Interviewer: The target is the ethanolamine utilization protein EutP from Clostridia: MSKHRVMVVGAVGSGKSTLISALYGGRGEVKKTQALNYNAGSIDTPGEYMENPFFYRALFATSLEAEILLFVQDATRTQSVFPPGFAGAFSRRTIGVVTKTDHPEADPERARGFLKSLGLSGPVVAVSAYTGDGMDELKKLLTQF

The starting minibinder is: NEFEEKAEKLKKEIKELVKKLNDKQLKKFYKLEKATKKWIKENGLPPEAYYFIMTMLYSGIKQ

The two are predicted to dock like this:
């Protein structure tokens, strides 16, 4: 899939673990993780870490083990899950991922706006793990680095 | 209270870090500071979260 280790960052319920499964592992639903979970091509971070800035330094330290960071924003949320400029704190390549684009309450353009405010070094891609939309584009981006 | 103890340490740290910024970097810092305080309030977080966020963001501003 990718020749680089990818770290996935996002809030609880943002579709982060399902995205990891679609990229690197089995198909279907992925159980919520309560701890850091290292796979062959990815680092899955607990979503609770995004909800408490106390853990942000741990996220940064973990990011040093990855080459690409995916910042995941659920398209149904009306607020950014990340503080402004947050991606600029990281020295690795950063890509934004909008999830749940197939949901009736999704507003993908709102979510893109939130992610674009983070200072990403790379693009924003909208995906649906349910329909597969956008997944090939994301996979191509991960192999370009 | 580990959260408050770390916040106090980071508060002292950010004061020293800000002294190292040039004028352009200071403008970036204050712009992010304003946006960060708004984000903290909108998300119902304690005001001490500012220190955790801004010390993290500093490395991107310094570069």
């Amino acid at each position: 899939m990718s020749k680089h280790r990818v770290m996935v960052v996002g809030a609880v319920g943002s579709g982060k673990s399902t995205l990891i499964s679609a990229l690197y592992g089995g198909r279907g639903e992925v159980k919520k993780t309560q701890a850091l979970n290292y796979n062959a091509g990815s680092i899955d971070t607990p979503g609770e870490y995004m909800e408490n800035p106390f853990f942000y330094r741990a996220l940064f330290a973990t990011s040093l083990e990855a080459e690409i960071l995916l910042f995941v924003q659920d398209a149904t949320r009306t607020q950014s899950v990340f503080p402004p400029g947050f991606a600029g704190a990281f020295s690795r390549r950063t890509i934004g991922v909008v999830t749940k684009t197939d949901h009736p309450e999704a507003d993908p353009e709102r979510a893109r706006g939130f992610l674009k405010s983070l200072g990403l070094s790379g693009p924003v891609v909208a995906v649906s793990a349910y329909t597969g939309d956008g997944m090939d584009e994301l996979k191509k981006l991960l192999t370009q680095f | 209270n580990e959260f408050e103890e770390k916040a106090e340490k980071l508060k002292k740290e950010i004061k020293e870090l800000v002294k190292k910024l040039n004028d352009k970097q200071l403008k970036k810092f204050y712009k992010l500071e304003k946006a960060t305080k708004k984000w903290i309030k909108e998300n119902g977080l304690p005001p001490e979260a500012y220190y955790f966020i801004m010390t993290m963001l500093y490395s991107g501003i310094k570069q």

Designer: All structures and binding effects here are predictions, not measurements, and may be mistaken.

Interviewer: Binder M56, in helix 3, lies against the target's Y56, F60, F86 and A89. Does predicted binding survive M56→S intact?

Designer: No, it weakens sharply, and no reliable bound pose emerges. Small, polar serine probably leaves this hydrophobic patch unfilled. The starting sequence remains our working design.

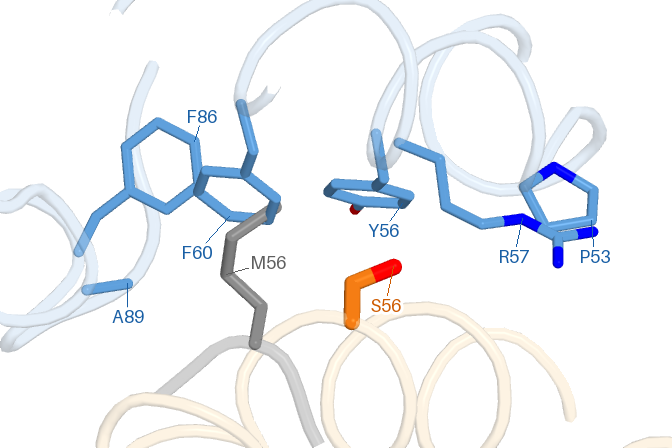
M56→S near target Y56, F60, F86 and A89, with the old side chain gray, the new one orange and target residues blue. Dashes in these pictures mark polar contacts in a single prediction; some don't hold up in repeat predictions, and the text doesn't count them.

Interviewer: Binder W39 covers target F82, P83 and P84 and hydrogen-bonds to the backbone of S80 and F82. Binder F52 contacts target P53 and F54. Should I worry about W39→Y + F52→R?

Designer: Yes, binding is predicted to worsen. The pose shifts: tyrosine loses the F82 hydrogen bond, arginine moves to target M50, and several contacts with P53 and F54 disappear. Both original rings may help seat the binder.

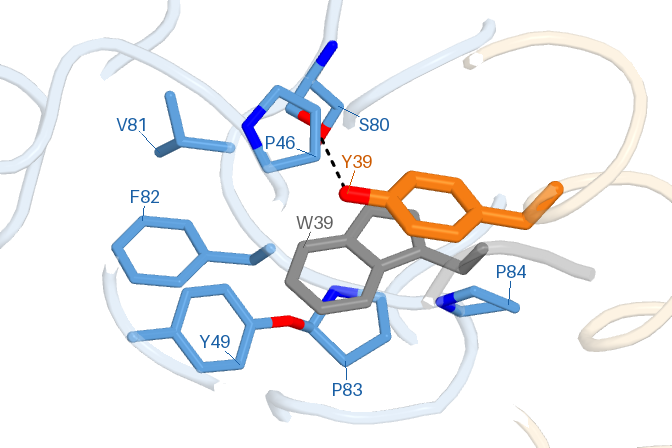
W39→Y beside target S80, F82, P83 and P84.

Interviewer: Binder K6 rests on target F54, while N43 grazes target Q79 and S80. I need something at least as good as the working design. Does K6→E + N43→Q clear that bar?

Designer: Yes, and surpasses it in the predictions, becoming the working design. E6 keeps F54 and adds a salt bridge to target R57, while the longer Q43 hydrogen-bonds to Q79. Either could explain the gain.

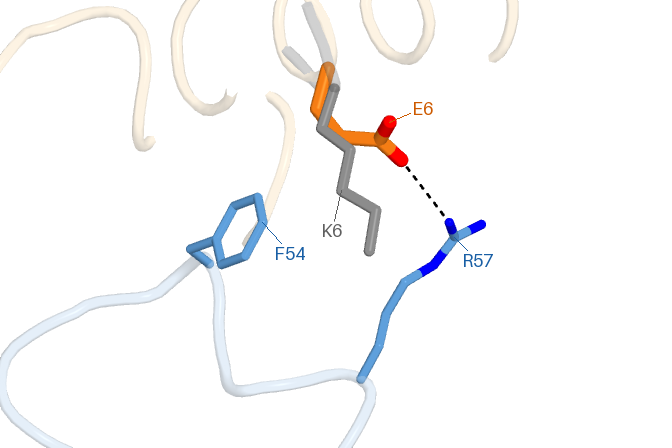
K6→E beside target F54 and R57.

Interviewer: Binder L10 brushes target R57, and L57 sits against target F86. With L10→E + L57→Y, is predicted binding stronger or weaker?

Designer: Much weaker. E10 takes over the R57 salt bridge from E6. Tyrosine trades F86 for target G85 and A89, and binder S59 loses its hydrogen bond to A89. Giving up hydrophobic packing for a merely relocated salt bridge may be the cost.

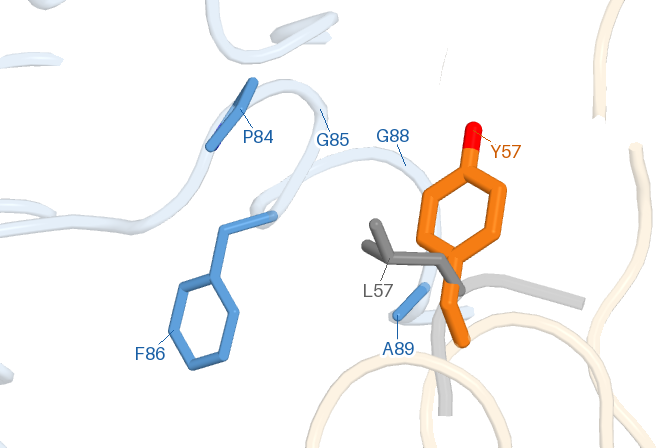
L57→Y near target G85, F86 and A89.

Interviewer: Binder Q43 hydrogen-bonds to target Q79, and F52 lies over target P53 and F54. Does binding hold up under Q43→K + F52→Y?

Designer: No, it is predicted to weaken. Lysine swaps Q79 for a salt bridge with target E51. Tyrosine keeps both partners, but binder E6 leaves F54. The new charge pair apparently fails to repay the losses.

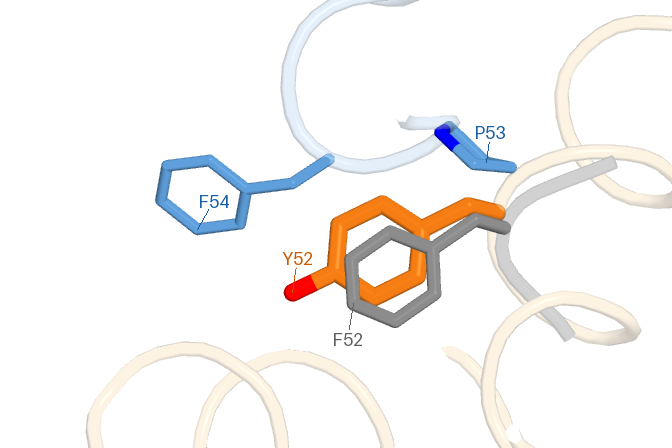
F52→Y beside target P53 and F54.

Interviewer: Binder E2 and L10 only skim target F54 and R57, respectively. Could E2→G + L10→S wreck binding?

Designer: It is expected to suffer. Serine hydrogen-bonds to R57, while glycine has no stable partner. Both favor helices less than the residues they replace, so helix 1 may loosen.

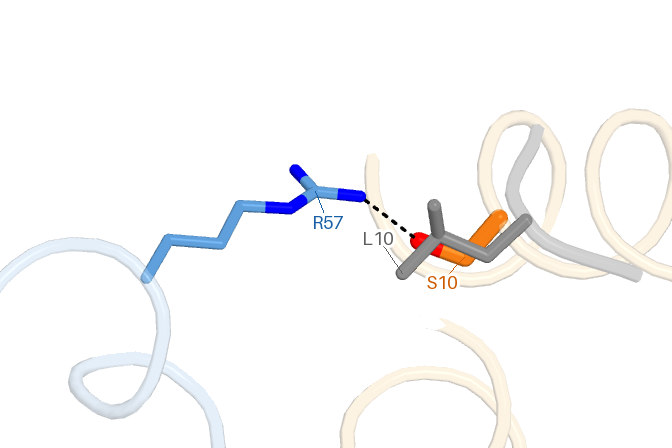
L10→S beside target R57.

Interviewer: Binder F3 leans on target F54, and E42 just reaches target Q79. Does F3→S + E42→Q at least match the working design?

Designer: No, the prediction falls short. Both partners are retained, so the contact pattern explains little, though serine offers F54 far less surface than an aromatic ring does.

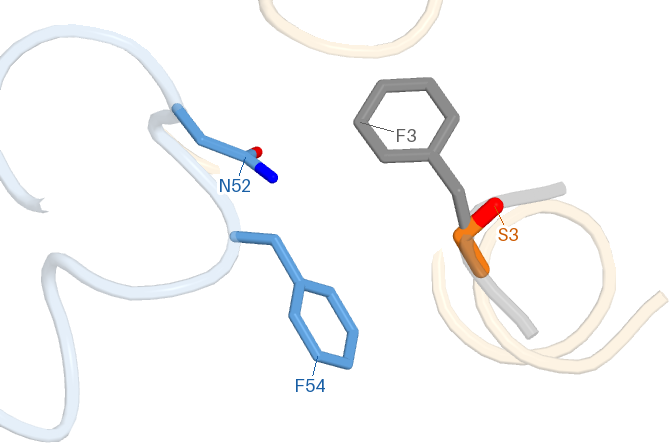
F3→S near target N52 and F54.

Interviewer: Binder S59 hydrogen-bonds to the backbone of target A89. Stronger or weaker with S59→Q?

Designer: Neither; the predictions are about equal. Glutamine only grazes A89, suggesting that the hydrogen bond is dispensable. The working design keeps serine.

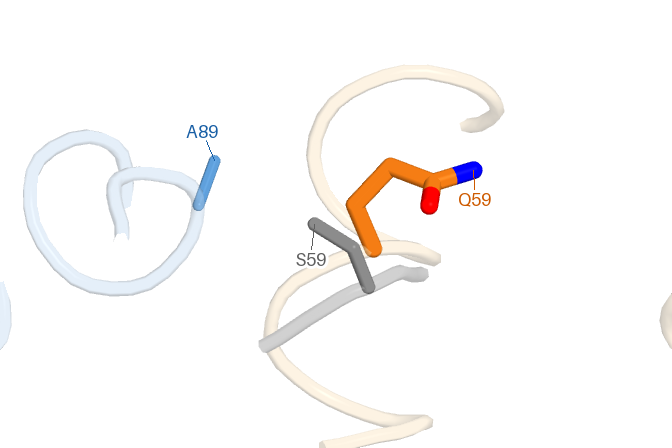
S59→Q beside target A89.

Interviewer: Binder A49 touches target P53, and M56 nestles among target Y56, F60, F86, A89 and F90. Does predicted binding survive A49→W + M56→Y?

Designer: No, it drops steeply. Tryptophan spreads across target M50, P53 and Y56. The new tyrosine hydrogen-bonds to P53's backbone but abandons F86, A89 and F90. Binder F3, L32 and Q43 also lose contacts, as if the added bulk props the surfaces apart.

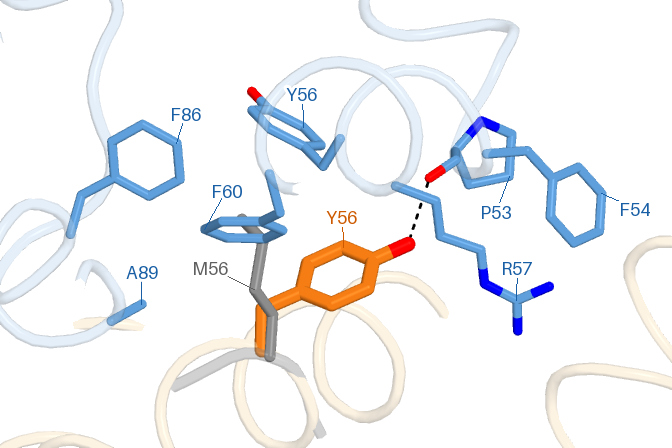
M56→Y near target P53, Y56, F60 and F86.

Interviewer: Should I worry about A49→V alone, at that contact with target P53?

Designer: Yes, predicted binding worsens. Valine moves to target M50 and E51 as the pose shifts. Binder W39 and Q43 pick up target G47, but contacts with F54 and P84 are lost. Even a small branch seems to crowd this spot.

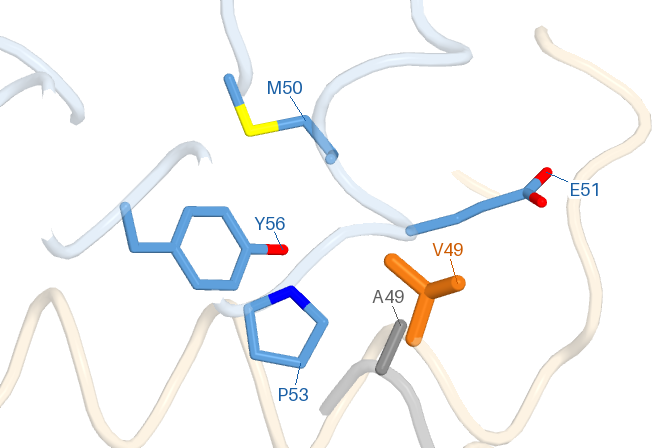
A49→V near target M50, E51 and P53.

Interviewer: Binder M56 occupies its aromatic patch, while the terminal Q63 has no lasting partner. Does M56→V + Q63→R clear the bar?

Designer: Yes, it is predicted to bind better and becomes the working design. Valine contacts target Y56, R57 and F60, a smaller footprint that stays nonpolar, unlike serine's. Arginine hydrogen-bonds to the backbone of target G88, A89 and F90 and lies against S91. Binder L10 settles onto R57, and S59 trades A89 for F60. The arginine plausibly adds an anchor, but neither mutation is isolated.

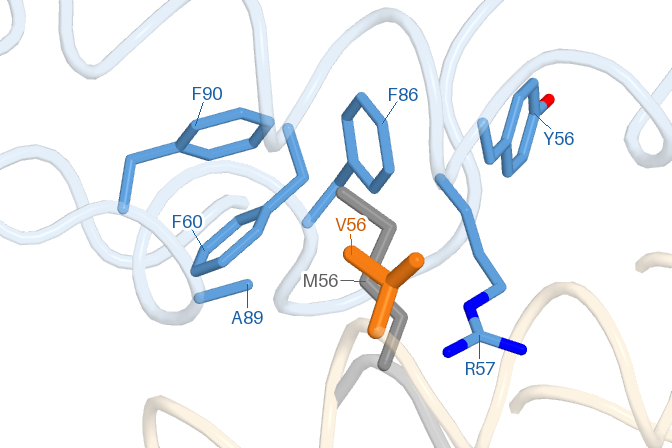
M56→V near target Y56, R57 and F60.

Interviewer: Binder L57 contacts target F86, and R63 holds that backbone stretch. Stronger or weaker for L57→D + R63→F?

Designer: Far weaker by prediction, with no trustworthy pose. Aspartate would put charge against a hydrophobic ring, and phenylalanine's side chain cannot make arginine's hydrogen bonds. Either could be responsible.

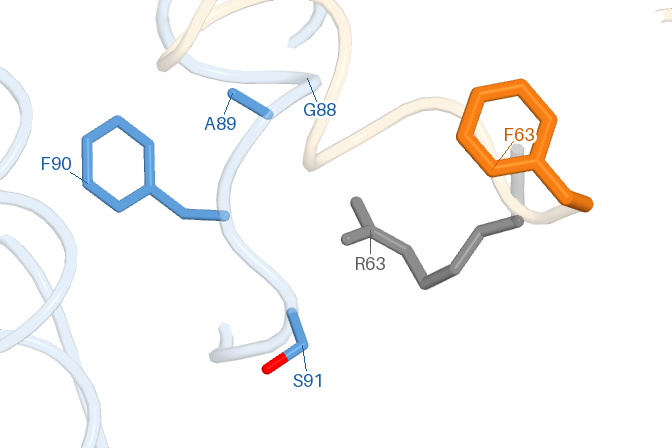
R63→F, laid onto the earlier design's pose, near target G88, A89, F90 and S91.

Interviewer: Binder E6 lies against target F54, and T55 brushes target R57. Does binding come through E6→Y + T55→Q intact?

Designer: No, it weakens in the prediction. Tyrosine keeps F54 and hydrogen-bonds to R57, and glutamine presses against R57 too. But binder L10 and V56 lose that arginine, so the newcomers may simply displace better contacts.

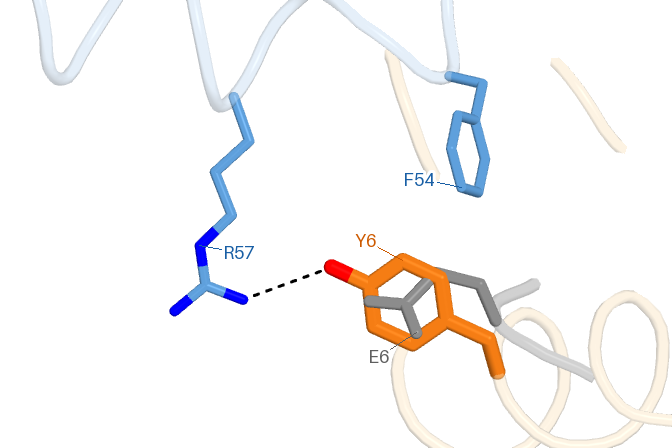
E6→Y beside target F54 and R57.

Interviewer: Binder L32, in helix 2, only skims target P84 and G85. Is L32→V cause for concern?

Designer: Yes, binding is expected to decline. Valine makes no consistent target contact, and binder R63 loses target S91. Leucine's extra reach, or its greater preference for helices, may matter.

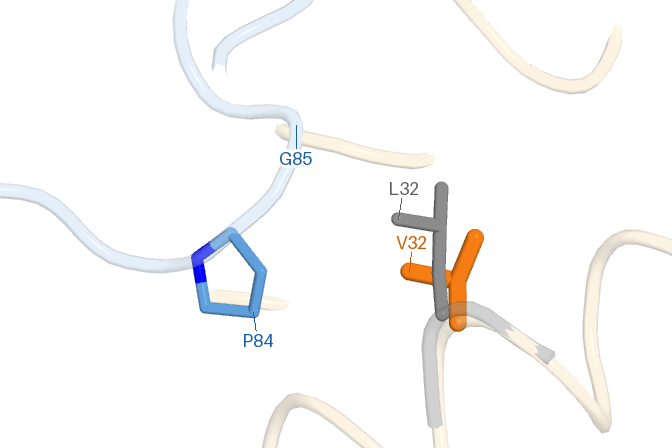
L32→V near target P84 and G85.

Interviewer: Binder G60 lightly touches target G88 and A89. Is G60→Q at least as good as the working design?

Designer: No, it is predicted to fall far short. Glutamine contacts G88 and hydrogen-bonds to target G85's backbone, while binder S59 switches from F60 back to A89. Glycine probably lets helix 3 approach more closely than a long side chain allows.

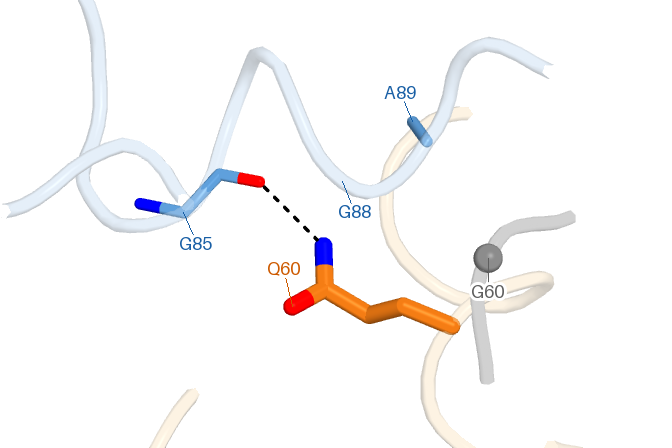
G60→Q near target G85, G88 and A89.

Interviewer: Binder L45, in the loop before helix 3, rests on target P53. Stronger or weaker with L45→Y?

Designer: Stronger, as modelled, so this mutant becomes the working design. Tyrosine keeps P53, adds contact with target E51 and hydrogen-bonds to its backbone. A ring tipped with a hydroxyl seems suited to a nonpolar surface with a polar edge.

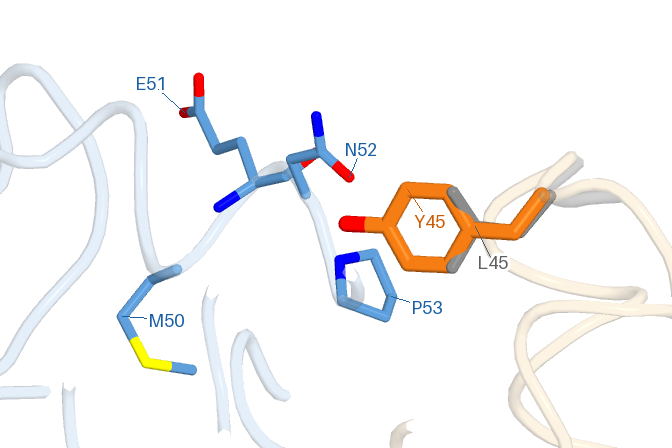
L45→Y beside target E51 and P53.

Interviewer: With Y45 in place, binder A49 still touches target P53. Does binding survive A49→V now?

Designer: No, predicted binding weakens again. Valine stays on P53, but binder I53 loses it, Y45 no longer lies against target E51, and F3 leaves target F54. The branch likely pushes its neighbors out of position.

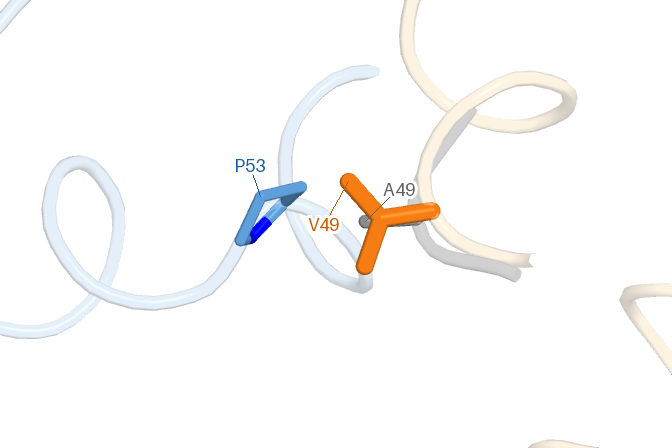
A49→V beside target P53.

Interviewer: Which design comes out best?

Designer: The one carrying K6→E + N43→Q + L45→Y + M56→V + Q63→R. It is predicted to bind far better than the start, with a confidently modelled interface: NEFEEEAEKLKKEIKELVKKLNDKQLKKFYKLEKATKKWIKEQGYPPEAYYFIMTVLYSGIKR

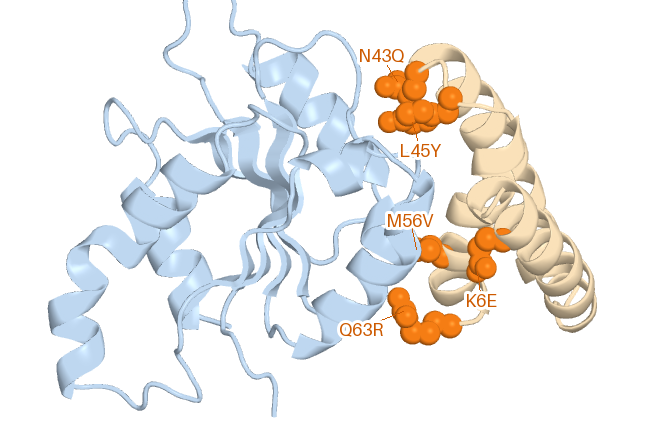
The final complex, with the target pale blue, the binder pale orange and side chains that differ from the start as orange spheres.

Interviewer: What does this target want from a binder?

Designer: The predictions favor a close-fitting hydrophobic core. Binder F3 and F52 cover target F54, while I53 meets target P53, Y56 and P83. W39 and L32 hold the target loop around P84. Binder position 56 suits valine or methionine against target Y56 and F60, and 57 suits leucine against F86.

Around that core, they favor glutamate at binder position 6 and leucine at 10 for target R57, glutamine at 43 for Q79, tyrosine at 45 for E51 and P53, and arginine at 63 for the backbone from G88 to F90. Of the adopted mutations, only the tyrosine's benefit is shown alone. Position 59 tolerates serine or glutamine.

They disfavor enlarging binder A49 or G60, shortening L32, and putting polar or charged groups in the core. A new hydrogen bond or salt bridge rarely seems to pay when existing packing is lost.